The target is an anti-sigma factor antagonist from Streptosporangiaceae, or possibly one domain of it.

Target sequence: MDPSSCTHPLWMVCRVTGEVDIATAHALREHLLTALDQPGHRILLDLSAVTFMDASGLDVLVFVKRMAVRRGGALRLLAPPAAICRLLTASGLLGHFAMSHELEAPEQTELILPAT

Starting nanobody, numbered sequentially along the chain: QVQLVESGGGLVQSGDSLRLSCTASGRTSSIYFMGWYRQAPGKRRELVADINHSGWTDYADSVKGRFTISRDNTKDTVYLQMNSLKPEDTAVYYCNAEGLPSLTDYWGKGTQVTVSS

A model of the two together, with the target as the first chain:
């Protein structure tokens, strides 16, 4: 008899607003690493309010996904704007990230990046 | 393509230190991560430590506090300082780089580290 009580893995939903560039990437990285400390190590990253992302932002996404996977979790992108999808495609990374396009997931944390 | 050349392996006693180095050449500007994996006989290759081009590091739990990875950005070289070595650290240590596009893996030939009691 298996005395199991399965709970569904809970995603830490993190919403990011603003520009991700070399001046803000470290703040995003630290925020997401803190979010990974939750049980399950699963992040749903809401990118719907990101207004700019360059290679610094890709570095964060790649790094955080690597950290999540090593801990047995995952990183999933929610509603990335078309510009981010184009950046991922141009970098050969589009298939590297799992994505959802539901725009109404409730966030559990929010990071508002300063304008630069 | 990226080529990786390792150095620094050897035979040491428990408690000793070693420093491994790995220099990348070729299309090094596309490298996101450089680091070290190790493989002991009969075991799977496992991550030891890596560092990305922004200096962000990750370590296997078994080496935290004893090993330190660092990068010389001007020479496309990474170092692994291995302190307080234990017999269970005995393995072939492989330099690894991951770069764009598609996070393609590149591997060195490996260097043997042997830690005797």
């Amino acid at each position: 008899m298996d005395p199991s009580s399965c709970t569904h893995p809970l995603w830490m939903v993190c919403r990011v607003t603003g520009e991700v560039d070399i001046a803000t990437a470290h703040a995003l990285r630290e925020h997401l690493l803190t979010a990974l400390d939750q049980p399950g190590h699963r992040i749903l990253l809401d990118l719907s309010a990101v207004t700019f992302m360059d290679a610094s932002g890709l570095d964060v996404l790649v790094f955080v996904k690597r950290m999540a996977v090593r801990r047995g979790g995952a990183l999933r992108l929610l509603a990335p704007p078309a510009a981010i999808c184009r950046l991922l495609t141009a970098s050969g990374l589009l298939g590297h990230f799992a994505m959802s396009h539901e725009l109404e997931a409730p966030e559990q944390t929010e990071l508002i990046l300063p304008a630069t | 393509q990226v080529q990786l050349v390792e150095s620094g392996g050897g035979l040491v006693q428990s408690g000793d230190s070693l420093r491994l180095s790995c220099t990348a050449s070729g299309r090094t500007s596309s490298i996101y991560f450089m680091g070290w994996y190790r493989q002991a006989p009969g075991k799977r290759r496992e991550l030891v430590a890596d560092i990305n081009h922004s200096g962000w590091t990750d370590y296997a739990d078994s080496v935290k506090g004893r090993f330190t990875i660092s990068r010389d950005n001007t020479k496309d070289t990474v170092y692994l300082q291995m302190n307080s070595l234990k017999p269970e650290d005995t393995a072939v240590y492989y330099c690894n780089a991951e770069g764009l596009p598609s996070l393609t893996d590149y591997w060195g030939k490996g260097t043997q580290v042997t830690v005797s009691s």

All structures and binding effects described here are computed, and none has been measured.

The first round makes the replacement Y32F in the binder's CDR1, and the interaction is predicted to be undisturbed. Tyr32 hydrogen-bonds to the target's Asp59 and rests against Asp59 and Val62. Phenylalanine keeps the ring but lacks the hydroxyl, so it gives up Asp59 and lies against the target's Val62 and Leu93. Either the hydrogen bond contributes little or the new nonpolar contact makes up for it. The starting design remains the current lead.

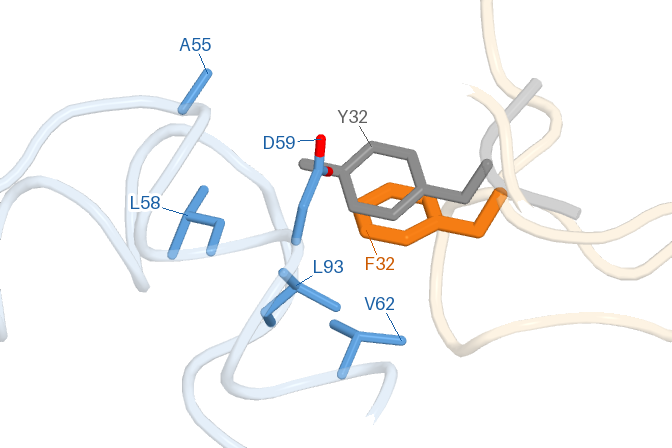
Y32F is shown with the old side chain in gray, the new one in orange and target residues, including Asp59, Val62 and Leu93, in blue. In every panel, a dashed line is a polar contact in that particular model; some don't hold up in repeat predictions, and the text doesn't count them.

Honestly, the next mutant, N96E in CDR3, looks like a wash in the predictions. The binder's Asn96 only grazes the target's Arg66, whereas glutamate forms a salt bridge with it. Arg66 already pairs with the binder's Asp50 and Glu98, however, so another acid may have little to add, especially as a charged group must shed water to make the contact. Asn96 stays.

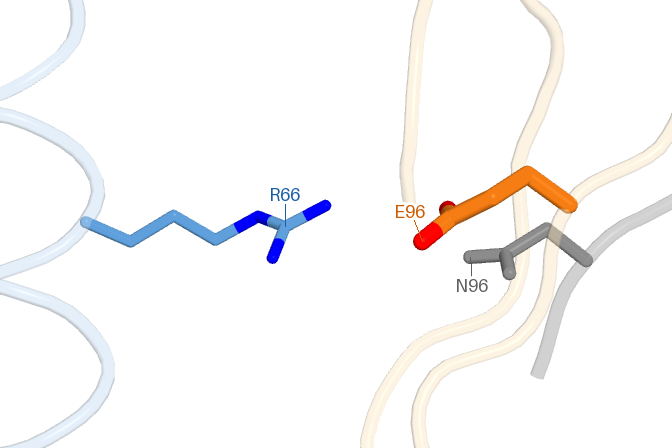
N96E is shown with the target's Arg66.

In the S54N variant, predicted recognition of the target is better. Ser54, in CDR2, hardly reaches the target's Asp59. Asparagine is longer, and its amide donates a hydrogen bond to that acidic residue. Elsewhere, the backbone of the binder's Ser102 picks up a hydrogen bond to the target's His96. The direct bond to Asp59 is the simplest explanation, though the distant change could contribute. This variant becomes the current lead.

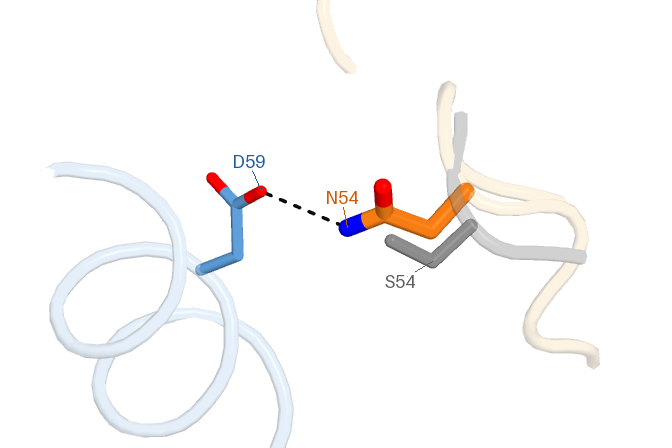
S54N is shown with the target's Asp59.

Due to D58W, also in CDR2, the modelled interaction is severely undermined. The binder's Asp58 lies against the target's Met67 and forms a salt bridge with Arg70. Tryptophan touches Met67 and Arg71 but has no charge to offer Arg70. The binder's Asn52 gains contact with the target's Phe63, and its Asn96 gains a hydrogen bond to Arg66, yet these evidently do not compensate. Lost charge, added bulk or both could be responsible. Asp58 is kept.

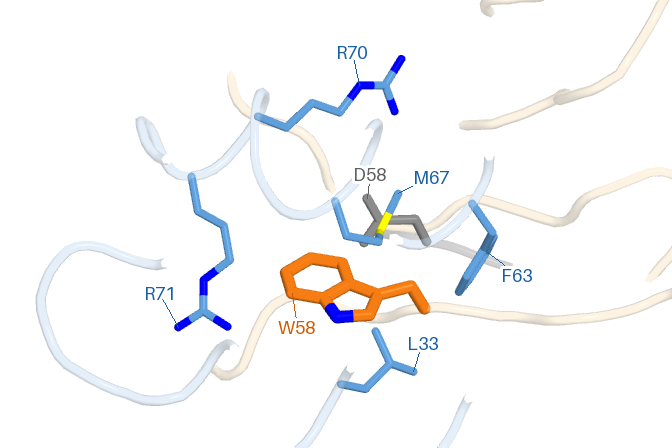
D58W is shown with the target's Phe63, Met67, Arg70 and Arg71.

The N96Y mutant looks, by computation, about level with the current lead. Tyrosine turns the faint contact between the binder's Asn96 and the target's Arg66 into a hydrogen bond. As with glutamate, a plausible new interaction brings no clear benefit, which suggests that position 96 is tolerant and that Arg66 is already well served. The replacement is not carried forward.

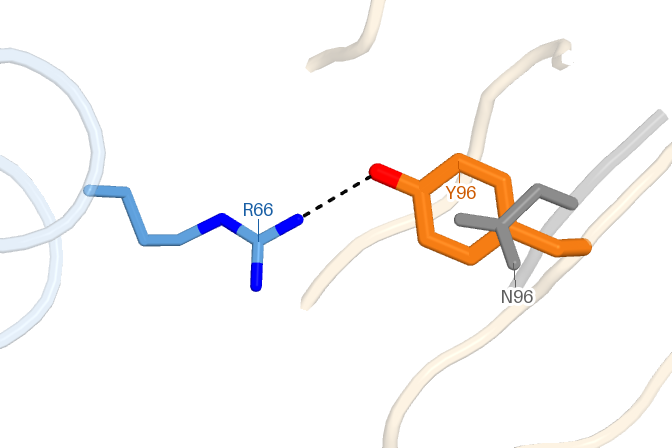
N96Y is shown with the target's Arg66.

In the W56F variant, recognition is predicted to be far poorer. In the current lead, Trp56 of CDR2 spreads across the target's Arg29, Asp59, Val60 and Phe63. With phenylalanine, the binder has no reliably modelled position on the target, so the new contacts cannot be read. The likely lesson is that aromatic character alone is insufficient here, and that this patch needs the broad indole ring. Trp56 stays.

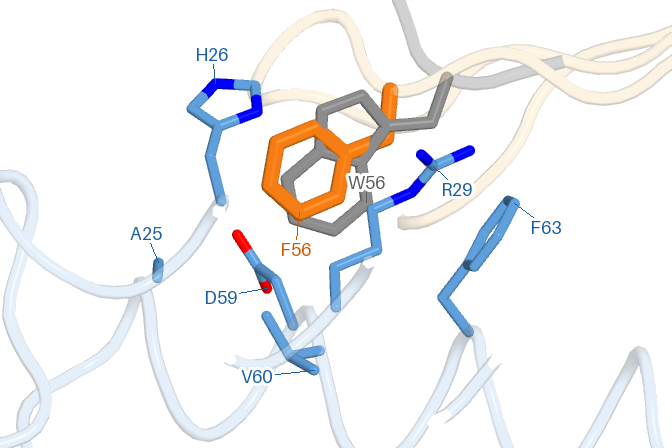
W56F is shown with the target's Arg29, Asp59, Val60 and Phe63.

With D50Q in CDR2, the computed interaction is weakened. The binder's Asp50 forms salt bridges with the target's Arg66 and Arg70, while the longer, neutral glutamine only brushes Arg66. The binder's Leu103 also loses touch with the target's His96. Removing a negative charge from beside these arginines is the probable cause, since an amide can hydrogen-bond but cannot balance their charge. Asp50 is retained.

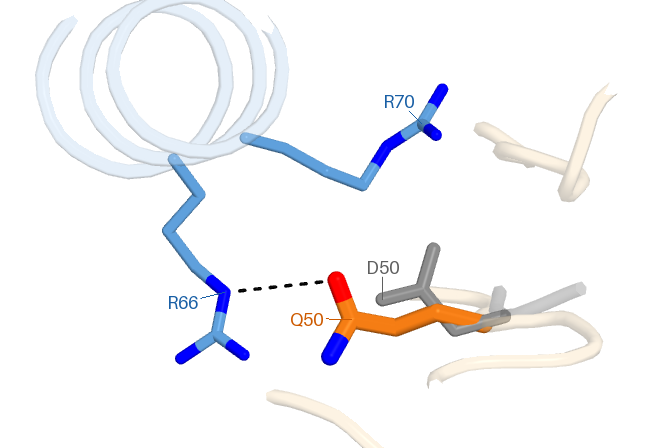
D50Q is shown with the target's Arg66 and Arg70.

The F33M mutant, in CDR1, looks like a step backward in predicted binding. The binder's Phe33 sits against the target's Val62, Phe63 and Arg66, and methionine keeps only Arg66. The neighboring Tyr32 also loses its hydrogen bond to the target's Asp59, although Y32F gave that up without apparent cost. A flat, rigid ring probably suits this surface better than a flexible chain of similar hydrophobicity. The current lead is unchanged.

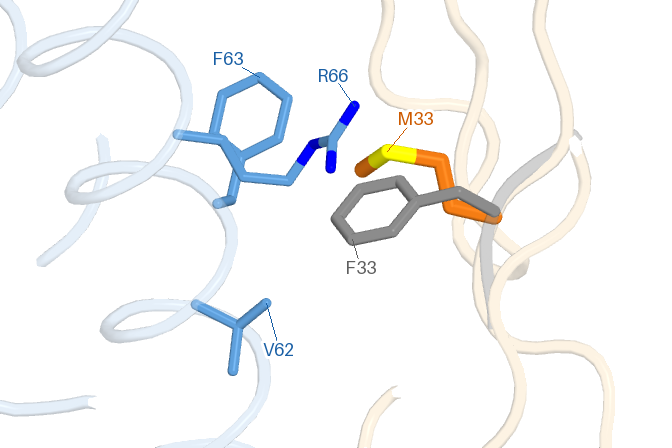
F33M is shown with the target's Val62, Phe63 and Arg66.

In the L100A variant, predicted recognition is intact. Leu100, in CDR3, leans on the target's Leu93, and the much shorter alanine makes no lasting contact. A leucine pair can look important in a structure, but trimming this one suggests that it bears little of the load. With no advantage to alanine, Leu100 stays.

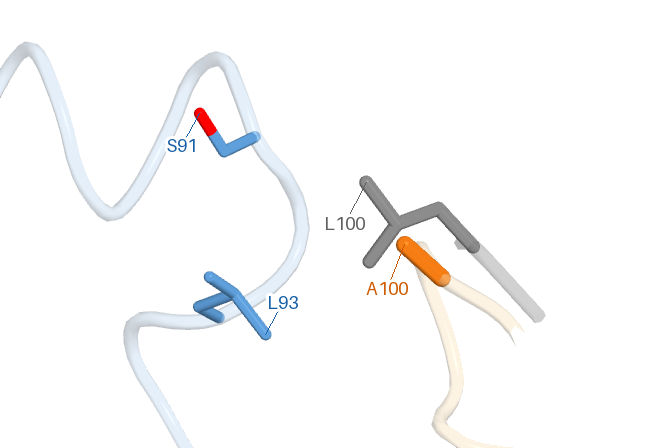
L100A is shown with the target's Ser91 and Leu93.

Due to S102G, further along CDR3, the interaction is predicted to be reinforced. The backbone of Ser102 hydrogen-bonds to the target's His96, whereas glycine has no persistent contact. The loop now meets His96 through the binder's Pro101 in place of Leu103. Glycine allows backbone angles that other residues disfavor, so it may let the loop settle more comfortably, with the proline ring against the histidine. The current lead now carries S54N and S102G.

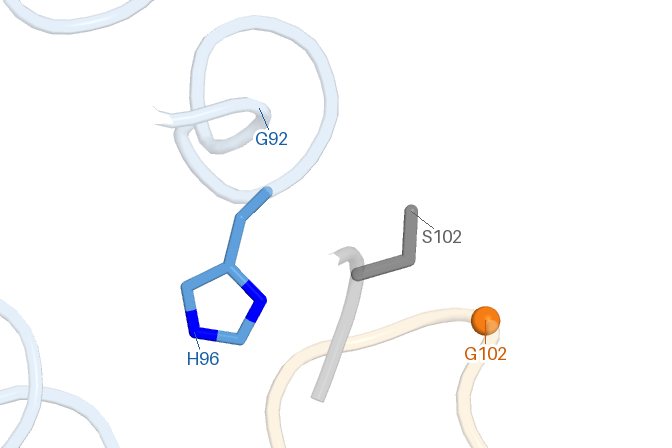
S102G is shown with the target's Gly92 and His96.

The F33Y mutant looks like an improvement in the modelling. In the current lead, the binder's Phe33 touches the target's Val62 and Arg66, while tyrosine touches only Arg66. The contacts do not explain the gain. Taken with F33M, the result suggests that an aromatic ring matters here and that contact with Val62 is dispensable, but no hydrogen bond accounts for the benefit of the hydroxyl. F33Y joins the current lead.

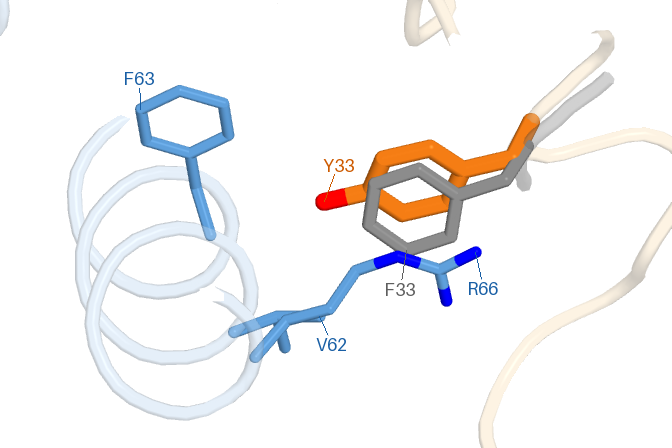
F33Y is shown with the target's Val62, Phe63 and Arg66.

In the Y32K variant, recognition is computed to be better. The binder's Tyr32 hydrogen-bonds to the target's Asp59 and touches Asp59 and Val62, while lysine makes no stable contact. The binder's Tyr33 gains contact with the target's Phe63, and its His53 no longer presses against Asp59. Since phenylalanine at 32 was neutral, removing the ring may be what lets Tyr33 settle. Long-range attraction between lysine and Asp59 is also possible, though no salt bridge appears. Y32K is carried forward.

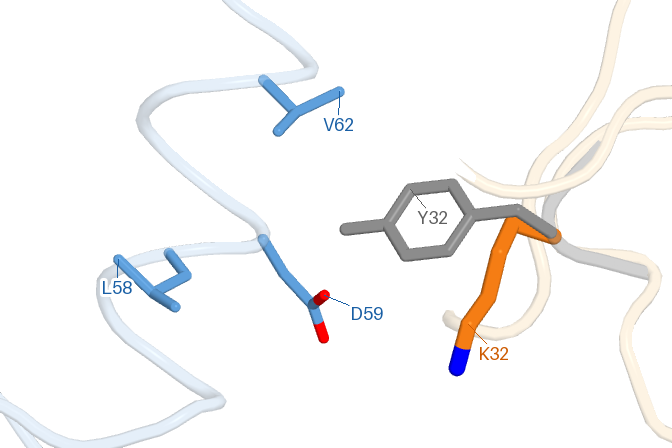
Y32K is shown with the target's Leu58, Asp59 and Val62.

Due to D50W, the predicted interaction is badly undermined. The binder's Asp50 pairs with the target's Arg66 and Arg70, and tryptophan trades those salt bridges for packing against Phe63 and Arg66. The disturbance spreads through the binder: Tyr33 shifts from Phe63 and Arg66 to Val62, Asp58 loses the salt bridge it has by now formed with the target's Arg71, and Tyr37 gains a hydrogen bond to Arg66. This is a heavier loss than with glutamine, plausibly because crowding compounds the missing charge. Asp50 stays.

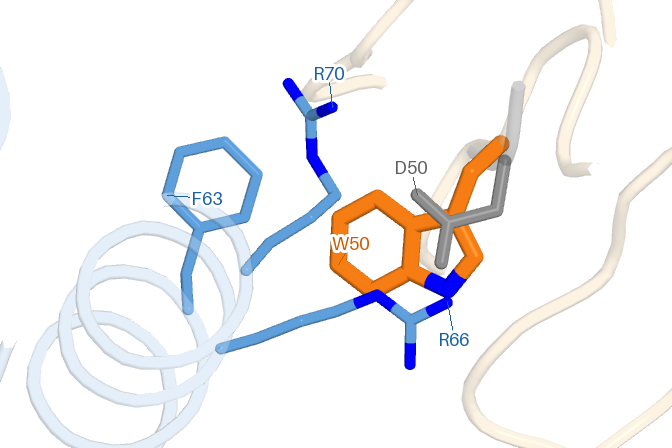
D50W is shown with the target's Phe63, Arg66 and Arg70.

Honestly, the D58L mutant looks like a large step backward in the predictions. In the current lead, Asp58 touches the target's Met67 and forms salt bridges with Arg70 and Arg71. Leucine lies against Met67 and Arg70 but cannot pair with either arginine. It is much smaller than tryptophan and still fares badly, so bulk alone is unlikely to be the problem at this position. The replacement is dropped.

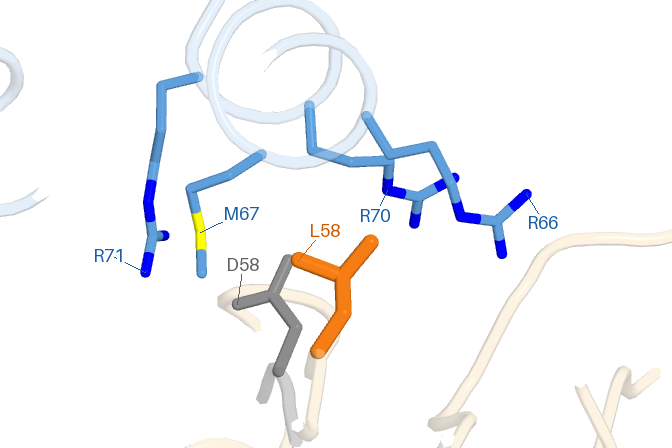
D58L is shown with the target's Arg66, Met67, Arg70 and Arg71.

In the D58N variant, modelled recognition is much poorer. Asparagine preserves the contact with the target's Met67 but loses the salt bridges to Arg70 and Arg71. This is an especially informative comparison, because asparagine has almost the size and shape of aspartate and is still polar. The result points strongly to the negative charge itself. Asp58 remains.

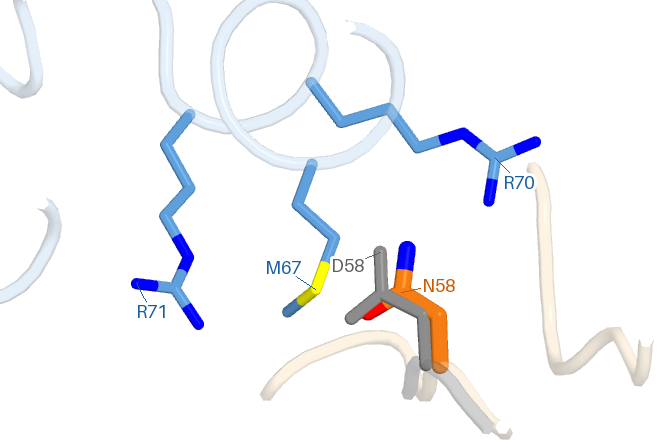
D58N is shown with the target's Met67, Arg70 and Arg71.

With D50P, the interaction is expected to suffer greatly. Where the binder's Asp50 engages the target's Arg66 and Arg70, the proline variant yields no trustworthy model of the complex. Proline removes the charge, as glutamine and tryptophan do, and it also restricts the backbone and lacks an amide hydrogen, which could distort the strand leading into CDR2. These effects cannot be separated here. The current lead keeps Asp50.

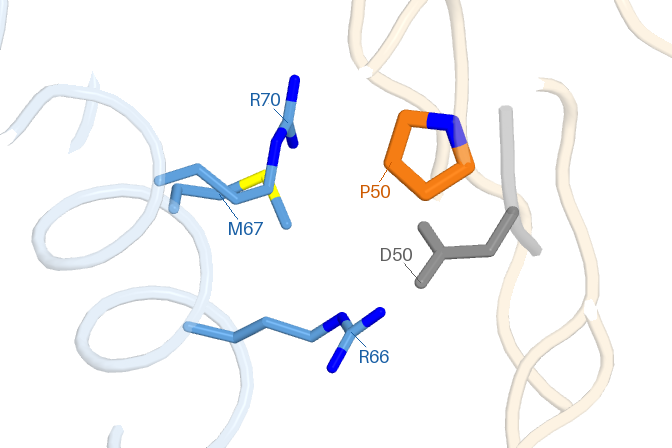
D50P is shown with the target's Arg66, Met67 and Arg70.

The N54G mutant looks like a setback for predicted binding. The binder's Asn54 hydrogen-bonds to the target's Asp59, and glycine, having no side chain, makes no lasting contact. Both serine and glycine lack this bond and both fall behind asparagine, which supports the inference that reaching Asp59 is what made S54N useful. Asn54 is retained.

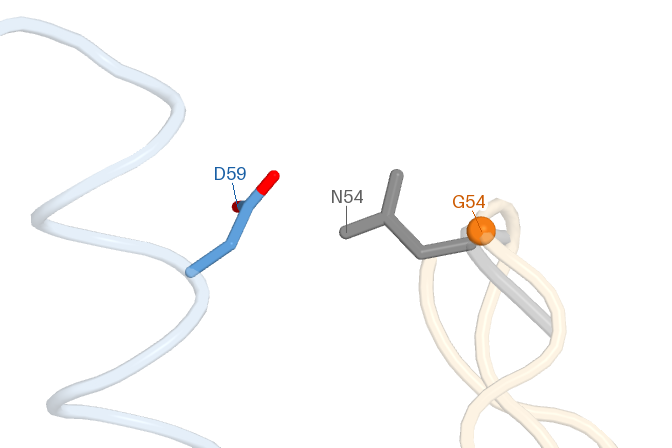
N54G is shown with the target's Asp59.

In the D58Q variant, recognition is predicted to be far poorer. Glutamine rests against the target's Met67 and Arg70 and even hydrogen-bonds to Arg70, but the salt bridges from the binder's Asp58 to Arg70 and Arg71 are gone. A neutral hydrogen bond appears to be no substitute for charge pairing here, consistent with the tryptophan, leucine and asparagine results. Asp58 stays.

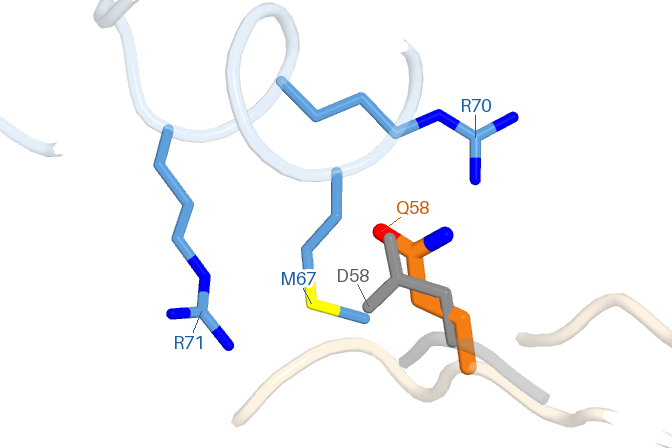
D58Q is shown with the target's Met67, Arg70 and Arg71.

With Y59N in the binder's CDR2, the computed interaction is essentially undisturbed. Tyr59 only skims the target's Arg71, and asparagine does the same. Although it is next in sequence to the sensitive Asp58, this side chain seems to lie at the margin of the interface, where its size matters little. The current lead keeps Tyr59.

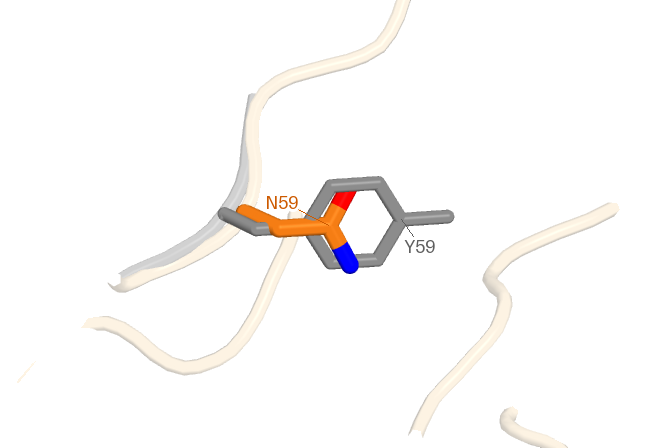
Y59N is shown with no target residue near enough to be drawn.

The best design overall carries Y32K, F33Y, S54N and S102G. It is predicted to bind far better than the starting nanobody, and its interface is modelled with confidence.

Final sequence: QVQLVESGGGLVQSGDSLRLSCTASGRTSSIKYMGWYRQAPGKRRELVADINHNGWTDYADSVKGRFTISRDNTKDTVYLQMNSLKPEDTAVYYCNAEGLPGLTDYWGKGTQVTVSS

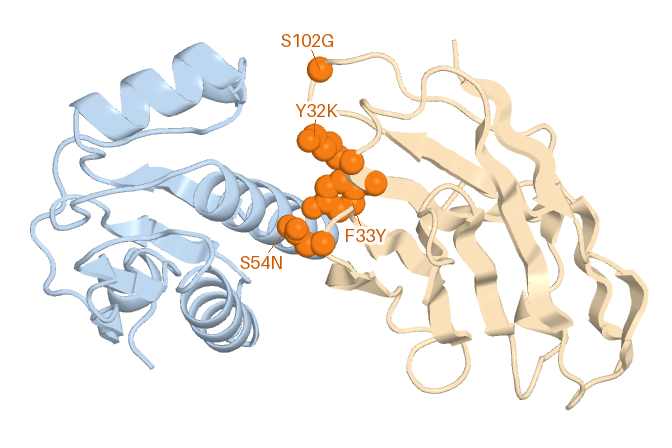
The whole final complex is shown with the target in pale blue, the binder in pale orange and the side chains that differ from the start as orange spheres.

Against this helical surface, the predictions favor, above all, negative charge facing the target's Arg66, Arg70 and Arg71. The binder's Asp50 and Asp58 supply it, and every neutral replacement tried at either position weakens predicted binding. Glu98 also pairs with Arg66, though it was never varied, while a further partner for Arg66 at position 96 adds nothing clear.

The predictions also favor tryptophan at binder position 56, covering the target's Arg29, Asp59, Val60 and Phe63, and an aromatic ring at 33, preferably tyrosine, against Phe63 and Arg66. The target's Asp59 is best met by a hydrogen-bond donor long enough to reach it, such as Asn54, alongside the untested His53. Lysine at 32 and glycine at 102 are preferred without steady contacts of their own, perhaps because they let their neighbors fit, with Tyr33 reaching Phe63 and Pro101 lying against the target's Val62, Leu93 and His96. Binder positions 59, 96 and 100 tolerate the replacements tried.

The changes to avoid, on these predictions, are neutralizing Asp50 or Asp58, putting bulk or proline at 50, shrinking Trp56, and removing the ring at 33 or the side chain at 54. Extra packing or a neutral hydrogen bond should not be expected to repay a lost salt bridge with this target's arginines.